Side-chain substitutions in a minibinder against an AbiEi antitoxin domain protein

The target was an AbiEi antitoxin C-terminal domain-containing protein, or possibly one domain of it. Its site consisted mostly of loops, with some helix and strand residues, and the 72-residue minibinder faced it mainly with two helices.

Target sequence: MNISDIIRSKVARFAKGYVFTFIDFVDMVESKEGLIKALNRLAASGEIAKLAKGKYYKPEQSPFGELPPNQYQVVKDLLERDGRVEGYLTGLSIYNTLGLTTQVSNTIQIGKNEVRSSMKRGKYSISFVKQKNTITRENIPLLQLLDVLRFIKKIPDSKTDRSCKVIQSLMSKLSEKELEVLVRLALKYPPSTRALLGVILDSLGKVRLTEKLRKSLNPITIYKIPGVSGVFSSASEWCIK

Starting binder sequence: MDLAEILKFIKKLVKKLMKEVKKYIKLKRSKKGGKSSKKKAKKSLNRAKLYYLQVRKMIREYRNLREAEERR

All structures and effects described here came from computation, and none was measured in an experiment. Each candidate was made from the best design so far and compared with it.

The first candidate combined Asn46Phe, Leu50Glu and Tyr51Gln in the binder's second helix. Asn46 had grazed target Asn106 and Lys123, Leu50 had rested on Val104 and Tyr124, and Tyr51 on Val104. Predicted affinity fell. Phe46 added packing, and Glu50 and Gln51 formed hydrogen bonds, but these perhaps failed to repay the cost of placing polar groups beside the target's nonpolar Val104.

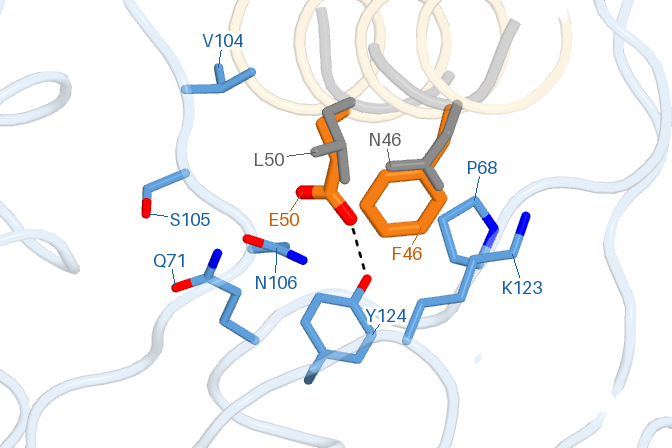
Leu50Glu and Asn46Phe near target Pro68, Val104 and Tyr124, with old side chains gray, new ones orange and target residues blue. Throughout, dashed lines are the polar contacts of just the one model drawn; some don't hold up in repeat predictions, and the text doesn't count them.

Next came Leu13Asp in the first helix and Leu53Lys in the second, replacing leucines that lay against target Thr102 and Pro68, respectively. Predicted affinity decreased sharply. Asp13 still met Thr102, and Lys53 touched Leu67 and hydrogen-bonded to the Pro68 backbone. Charged groups are costly to shield from water, which may have outweighed the new bonding.

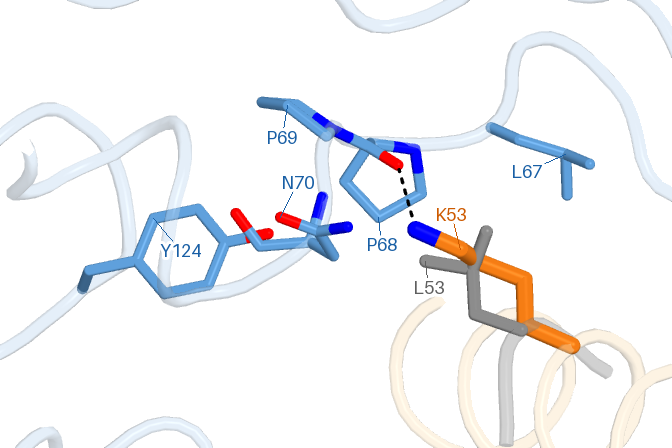
Leu53Lys beside target Leu67, Pro68 and Asn70.

Asn46Gln, Arg56Ala and Lys57Met were tried together. Binder Asn46 had made only faint contact, whereas Arg56 had formed a salt bridge with target Glu60 and Lys57 a hydrogen bond with Thr97. The result was a large fall in predicted affinity. The binder could not be placed reliably, so its new contacts were unknown, though losing those polar links was a plausible cause.

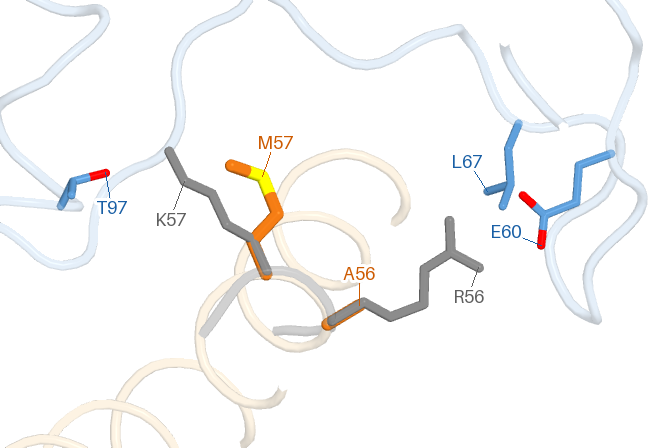
Lys57Met and Arg56Ala laid onto the earlier design's pose, near target Glu60, Leu67 and Thr97.

Another candidate carried Lys12Gln, Lys16Tyr and Leu50Tyr. Both first-helix lysines had touched target Thr102, Lys16 with a hydrogen bond, while Leu50 had covered Val104 and Tyr124. Predicted affinity fell steeply. Gln12 and Tyr16 stayed against Thr102 without that bond, and Tyr50 extended its reach to Pro68 and Asn106. These contacts did not readily explain so large a loss.

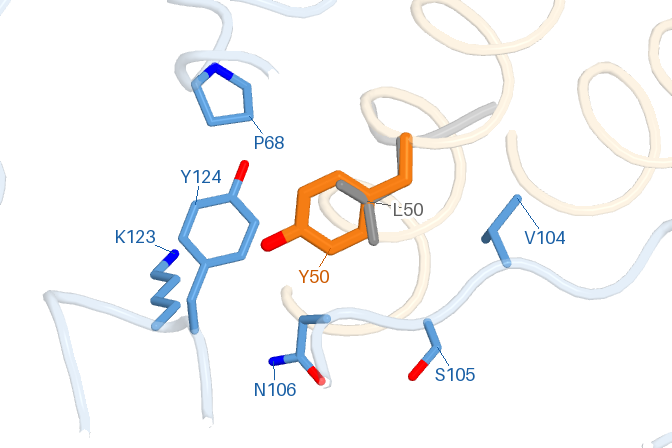
Leu50Tyr among target Pro68, Val104, Asn106 and Tyr124.

Asn46Ser and Lys49Glu changed the lightly engaged asparagine and a lysine that had stretched along target Phe64, Gly65, Leu67 and Pro68, hydrogen-bonding to the Glu66 backbone. A large decrease in predicted affinity followed. Ser46 found no lasting partner. Glu49 gained a salt bridge with target Lys123 but kept only Leu67 from that loop, probably because glutamate is shorter and cannot donate the same hydrogen bond.

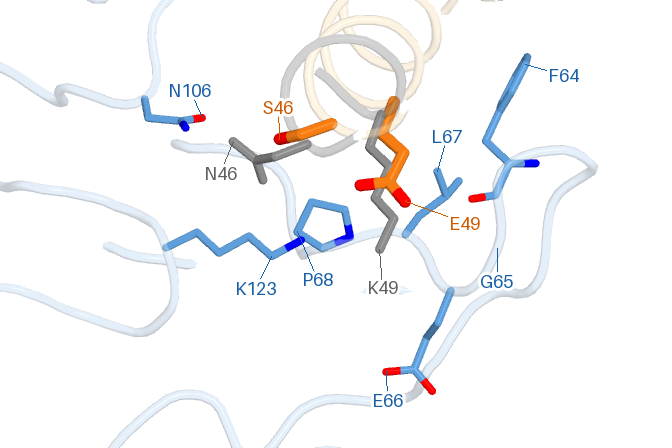
Lys49Glu and Asn46Ser with the target's Phe64 to Pro68 loop, Asn106 and Lys123.

Leu50Ile was then paired with Tyr52Met. The leucine had contacted target Val104 and Tyr124, and the tyrosine Ser62, Phe64 and Leu67. Predicted affinity decreased. Met52 retained the tyrosine's partners, but Ile50 lost Tyr124, and binder Gln54 lost its hydrogen bond to target Asn96. Isoleucine branches closer to the backbone than leucine and may have fitted this spot less well.

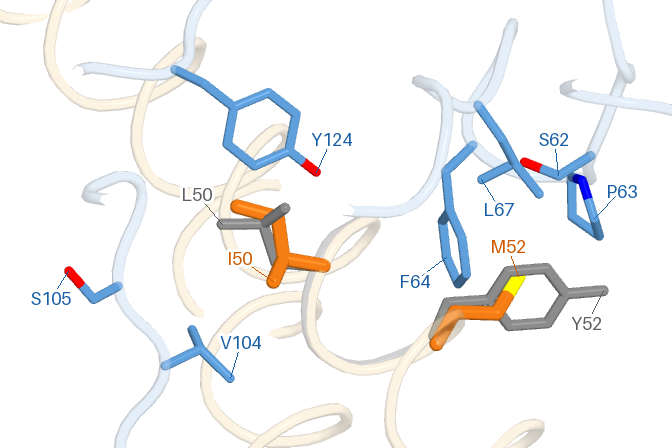
Tyr52Met and Leu50Ile near target Phe64, Leu67, Val104 and Tyr124.

Phe9Pro and Leu53Tyr replaced a first-helix ring that had spanned target Asn96, Gly99, Thr101 and Thr102, and the leucine on Pro68. Predicted affinity fell a long way. Both new residues merely brushed the target, and binder Lys49 lost touch with Pro68. Proline likely disturbed the helix, and tyrosine may have been too bulky for its place.

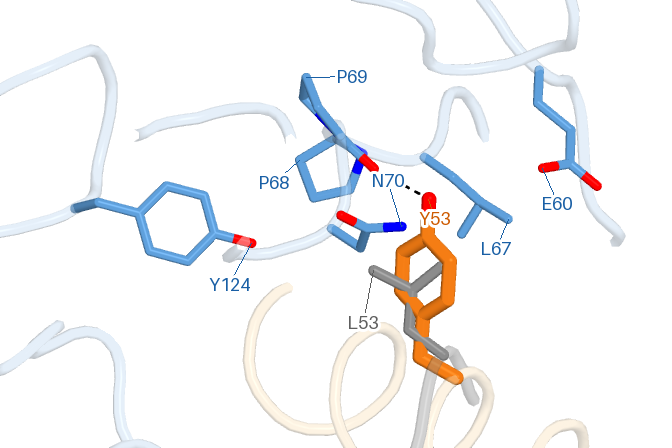
Leu53Tyr beside target Leu67, Pro68 and Asn70.

Arg47Lys and Glu61Val altered second-helix residues that had only skimmed target Val104 and Thr97, respectively. Predicted affinity was essentially unchanged. Lys47 remained at the edge of Val104 and Val61 made no consistent contact, so little appeared to be gained or lost. The starting sequence remained the best design so far.

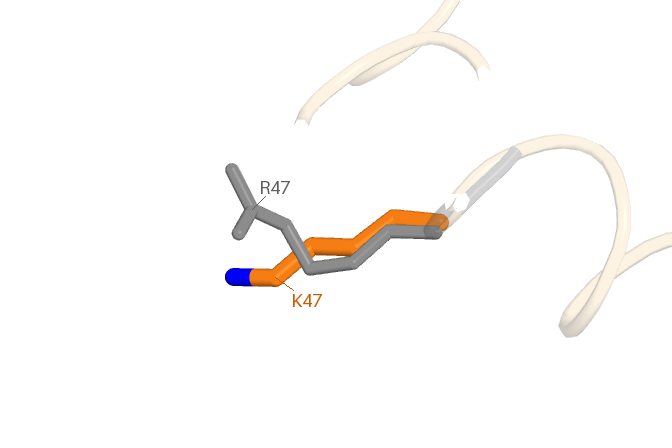
Arg47Lys, with no target residue near enough to be drawn.

The next candidate joined Lys16Ala to Ala48Val. Lys16 had hydrogen-bonded to target Thr102, and Ala48, in the second helix, had scarcely reached Phe64. Predicted affinity rose, and both substitutions were carried forward. Val48 packed against Phe64 as binder Leu17 and Leu45 let go of it, while Ala16 hardly met Thr102. The larger nonpolar side chain plausibly suited the aromatic ring, although neither substitution was tested alone.

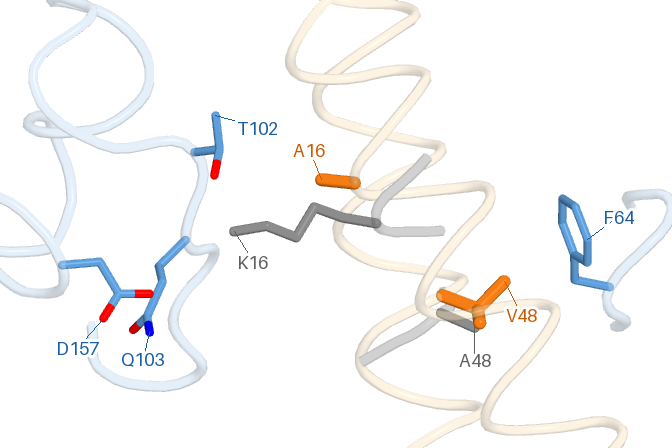
Lys16Ala and Ala48Val with target Phe64, Thr102 and Gln103.

On this new background came Ala16Asn, Leu50Thr and Lys57Ser. Ala16 had grazed target Thr102, Leu50 had lain against Val104, Asn106 and Tyr124, and Lys57 had bonded to Thr97. Predicted affinity decreased greatly. Asn16 hydrogen-bonded to Thr102, but Thr50 kept only Val104 and Ser57 had no stable contact. The shorter second-helix side chains probably could not span the gap.

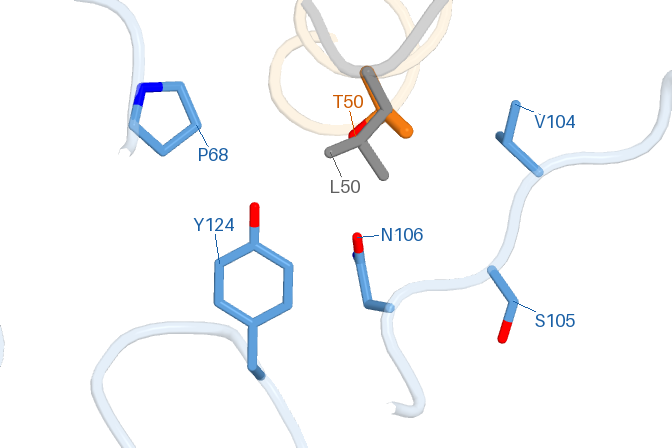
Leu50Thr facing target Val104, Asn106 and Tyr124.

Met1Trp, Val48Ile and Tyr52Val changed the binder's first residue, which sat on target Gly99, and two residues against the Phe64 loop. Predicted affinity held about level, and the substitutions were not kept. Trp1 and Ile48 inherited their predecessors' partners, while Val52 retained Phe64 and Leu67 but not Ser62. This patch seemed to accept several nonpolar shapes.

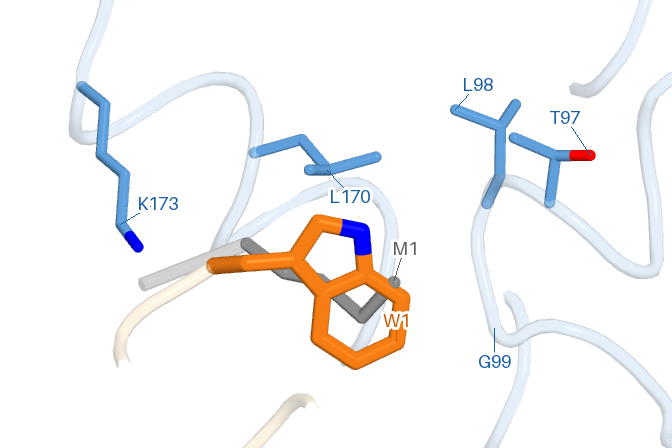
Met1Trp near target Gly99, Leu170 and Lys173.

Phe9Gln, Tyr51Ile and Leu53Ile replaced residues that had touched the target around Asn96 and Thr102, at Val104, and at Pro68, respectively. There was no clear change in predicted affinity, so the best design so far stood. Gln9 hydrogen-bonded to the backbones of target Asn96 and Thr101, perhaps compensating for the missing ring. Ile51 and Ile53 preserved nonpolar packing, the latter also reaching Leu67 and Asn70.

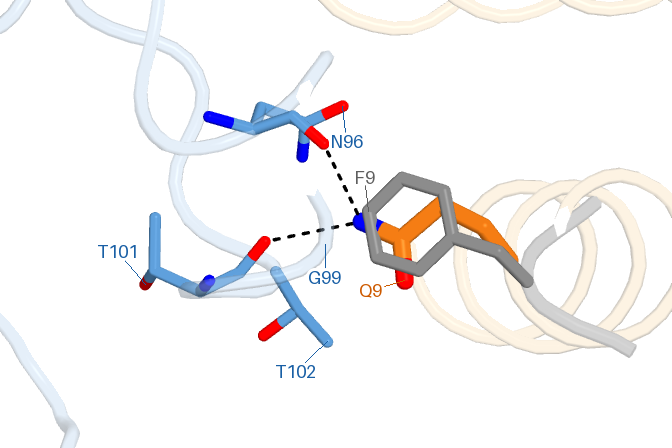
Phe9Gln with target Asn96, Gly99, Thr101 and Thr102.

Asp2Tyr, Lys49Ser and Gln54Pro formed another candidate. Asp2, in the binder's opening loop, had brushed target Lys173, Lys49 had lined the Phe64 loop, and Gln54 had hydrogen-bonded to Asn96 and Thr97. Predicted affinity fell sharply. Tyr2 stayed peripheral, Ser49 reached only Pro68, and Pro54 made neither bond. Lost contacts and a proline within the helix were both likely contributors.

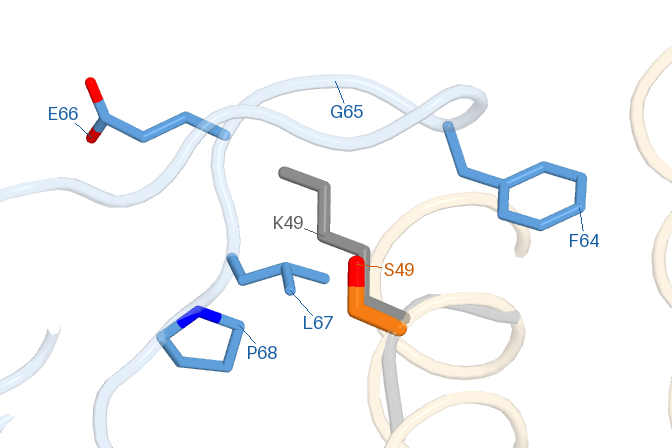
Lys49Ser alongside target Phe64, Glu66, Leu67 and Pro68.

Leu13Ala and Met58Trp changed a first-helix contact with target Thr102 and a second-helix contact with Thr97. Predicted affinity stayed much the same, and the pair was set aside. Trp58 packed against Thr97 and Gly99 and hydrogen-bonded to Asn96, while Ala13 nearly lost Thr102. A gain at one position may have offset a loss at the other.

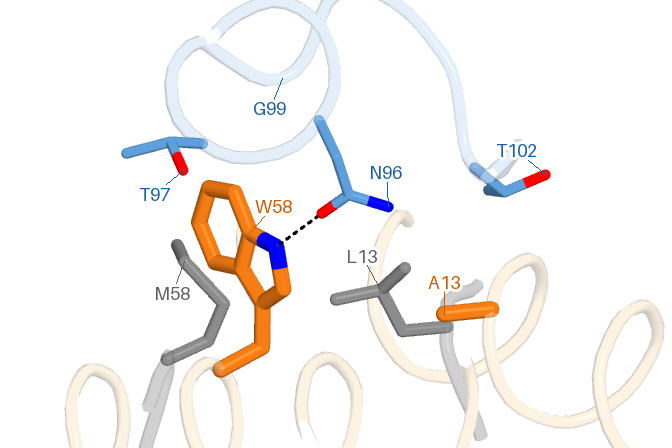
Met58Trp and Leu13Ala near target Asn96, Thr97, Gly99 and Thr102.

Tyr52Leu, Met58Trp and Glu61Arg were combined in the second helix. Tyr52 had touched target Ser62, Phe64 and Leu67, Met58 had touched Thr97, and Glu61 had lacked a steady partner. Predicted affinity increased, and all three were kept. Leu52 contacted only Leu67, Trp58 again bonded to Asn96 and covered Thr97 and Gly99, and Arg61 hydrogen-bonded to the Thr97 backbone. The added contacts around Thr97, with binder Leu13 still present, probably helped, but the contributions could not be separated.

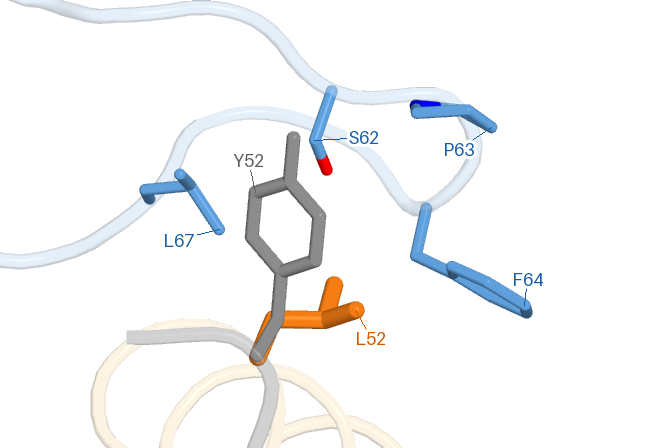
Tyr52Leu beside target Ser62, Phe64 and Leu67.

That candidate was the best overall. It carried Lys16Ala, Ala48Val, Tyr52Leu, Met58Trp and Glu61Arg, its modelled interface was a confident one, and its predicted affinity had risen far above that of the start.

Final binder sequence: MDLAEILKFIKKLVKALMKEVKKYIKLKRSKKGGKSSKKKAKKSLNRVKLYLLQVRKWIRRYRNLREAEERR

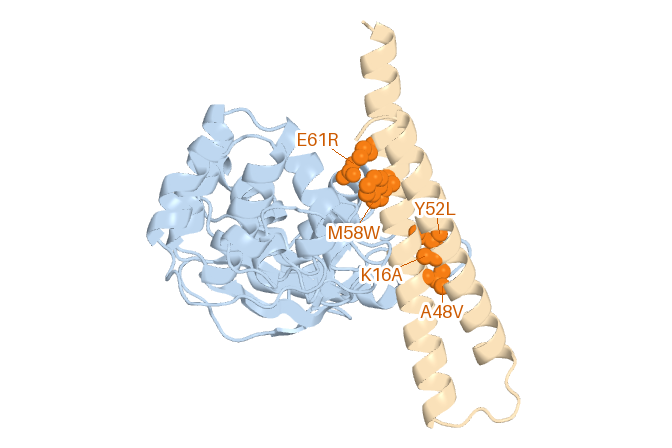
The final complex, with the target pale blue, the binder pale orange and side chains that differ from the start as orange spheres.

The predictions favored an interface carried mainly by the binder's second helix, although grouped substitutions left each position's role an inference. Along the target's Phe64 to Pro68 loop, they favored lysine at binder position 49 for its reach and backbone hydrogen bond, with medium-sized nonpolar side chains at 48, 52 and 53. Leucine was preferred at 50, against target Val104 and Tyr124, and every candidate that replaced it lost predicted affinity. Around target Asn96 and Thr97, the favored binder residues were long hydrogen-bond donors, namely Gln54, Lys57, Trp58 and Arg61, while Arg56 paired with target Glu60 and Asn46 with target Asn106.

In the first helix, Phe9 and Leu13 supplied packing, though glutamine and alanine, respectively, were tolerated, and alanine sufficed at 16. The predictions disfavored combinations that put charges at binder positions 13, 50 or 53, tyrosine at 50 or 53, or proline within either helix, as well as those that gave up Lys49 or Lys57.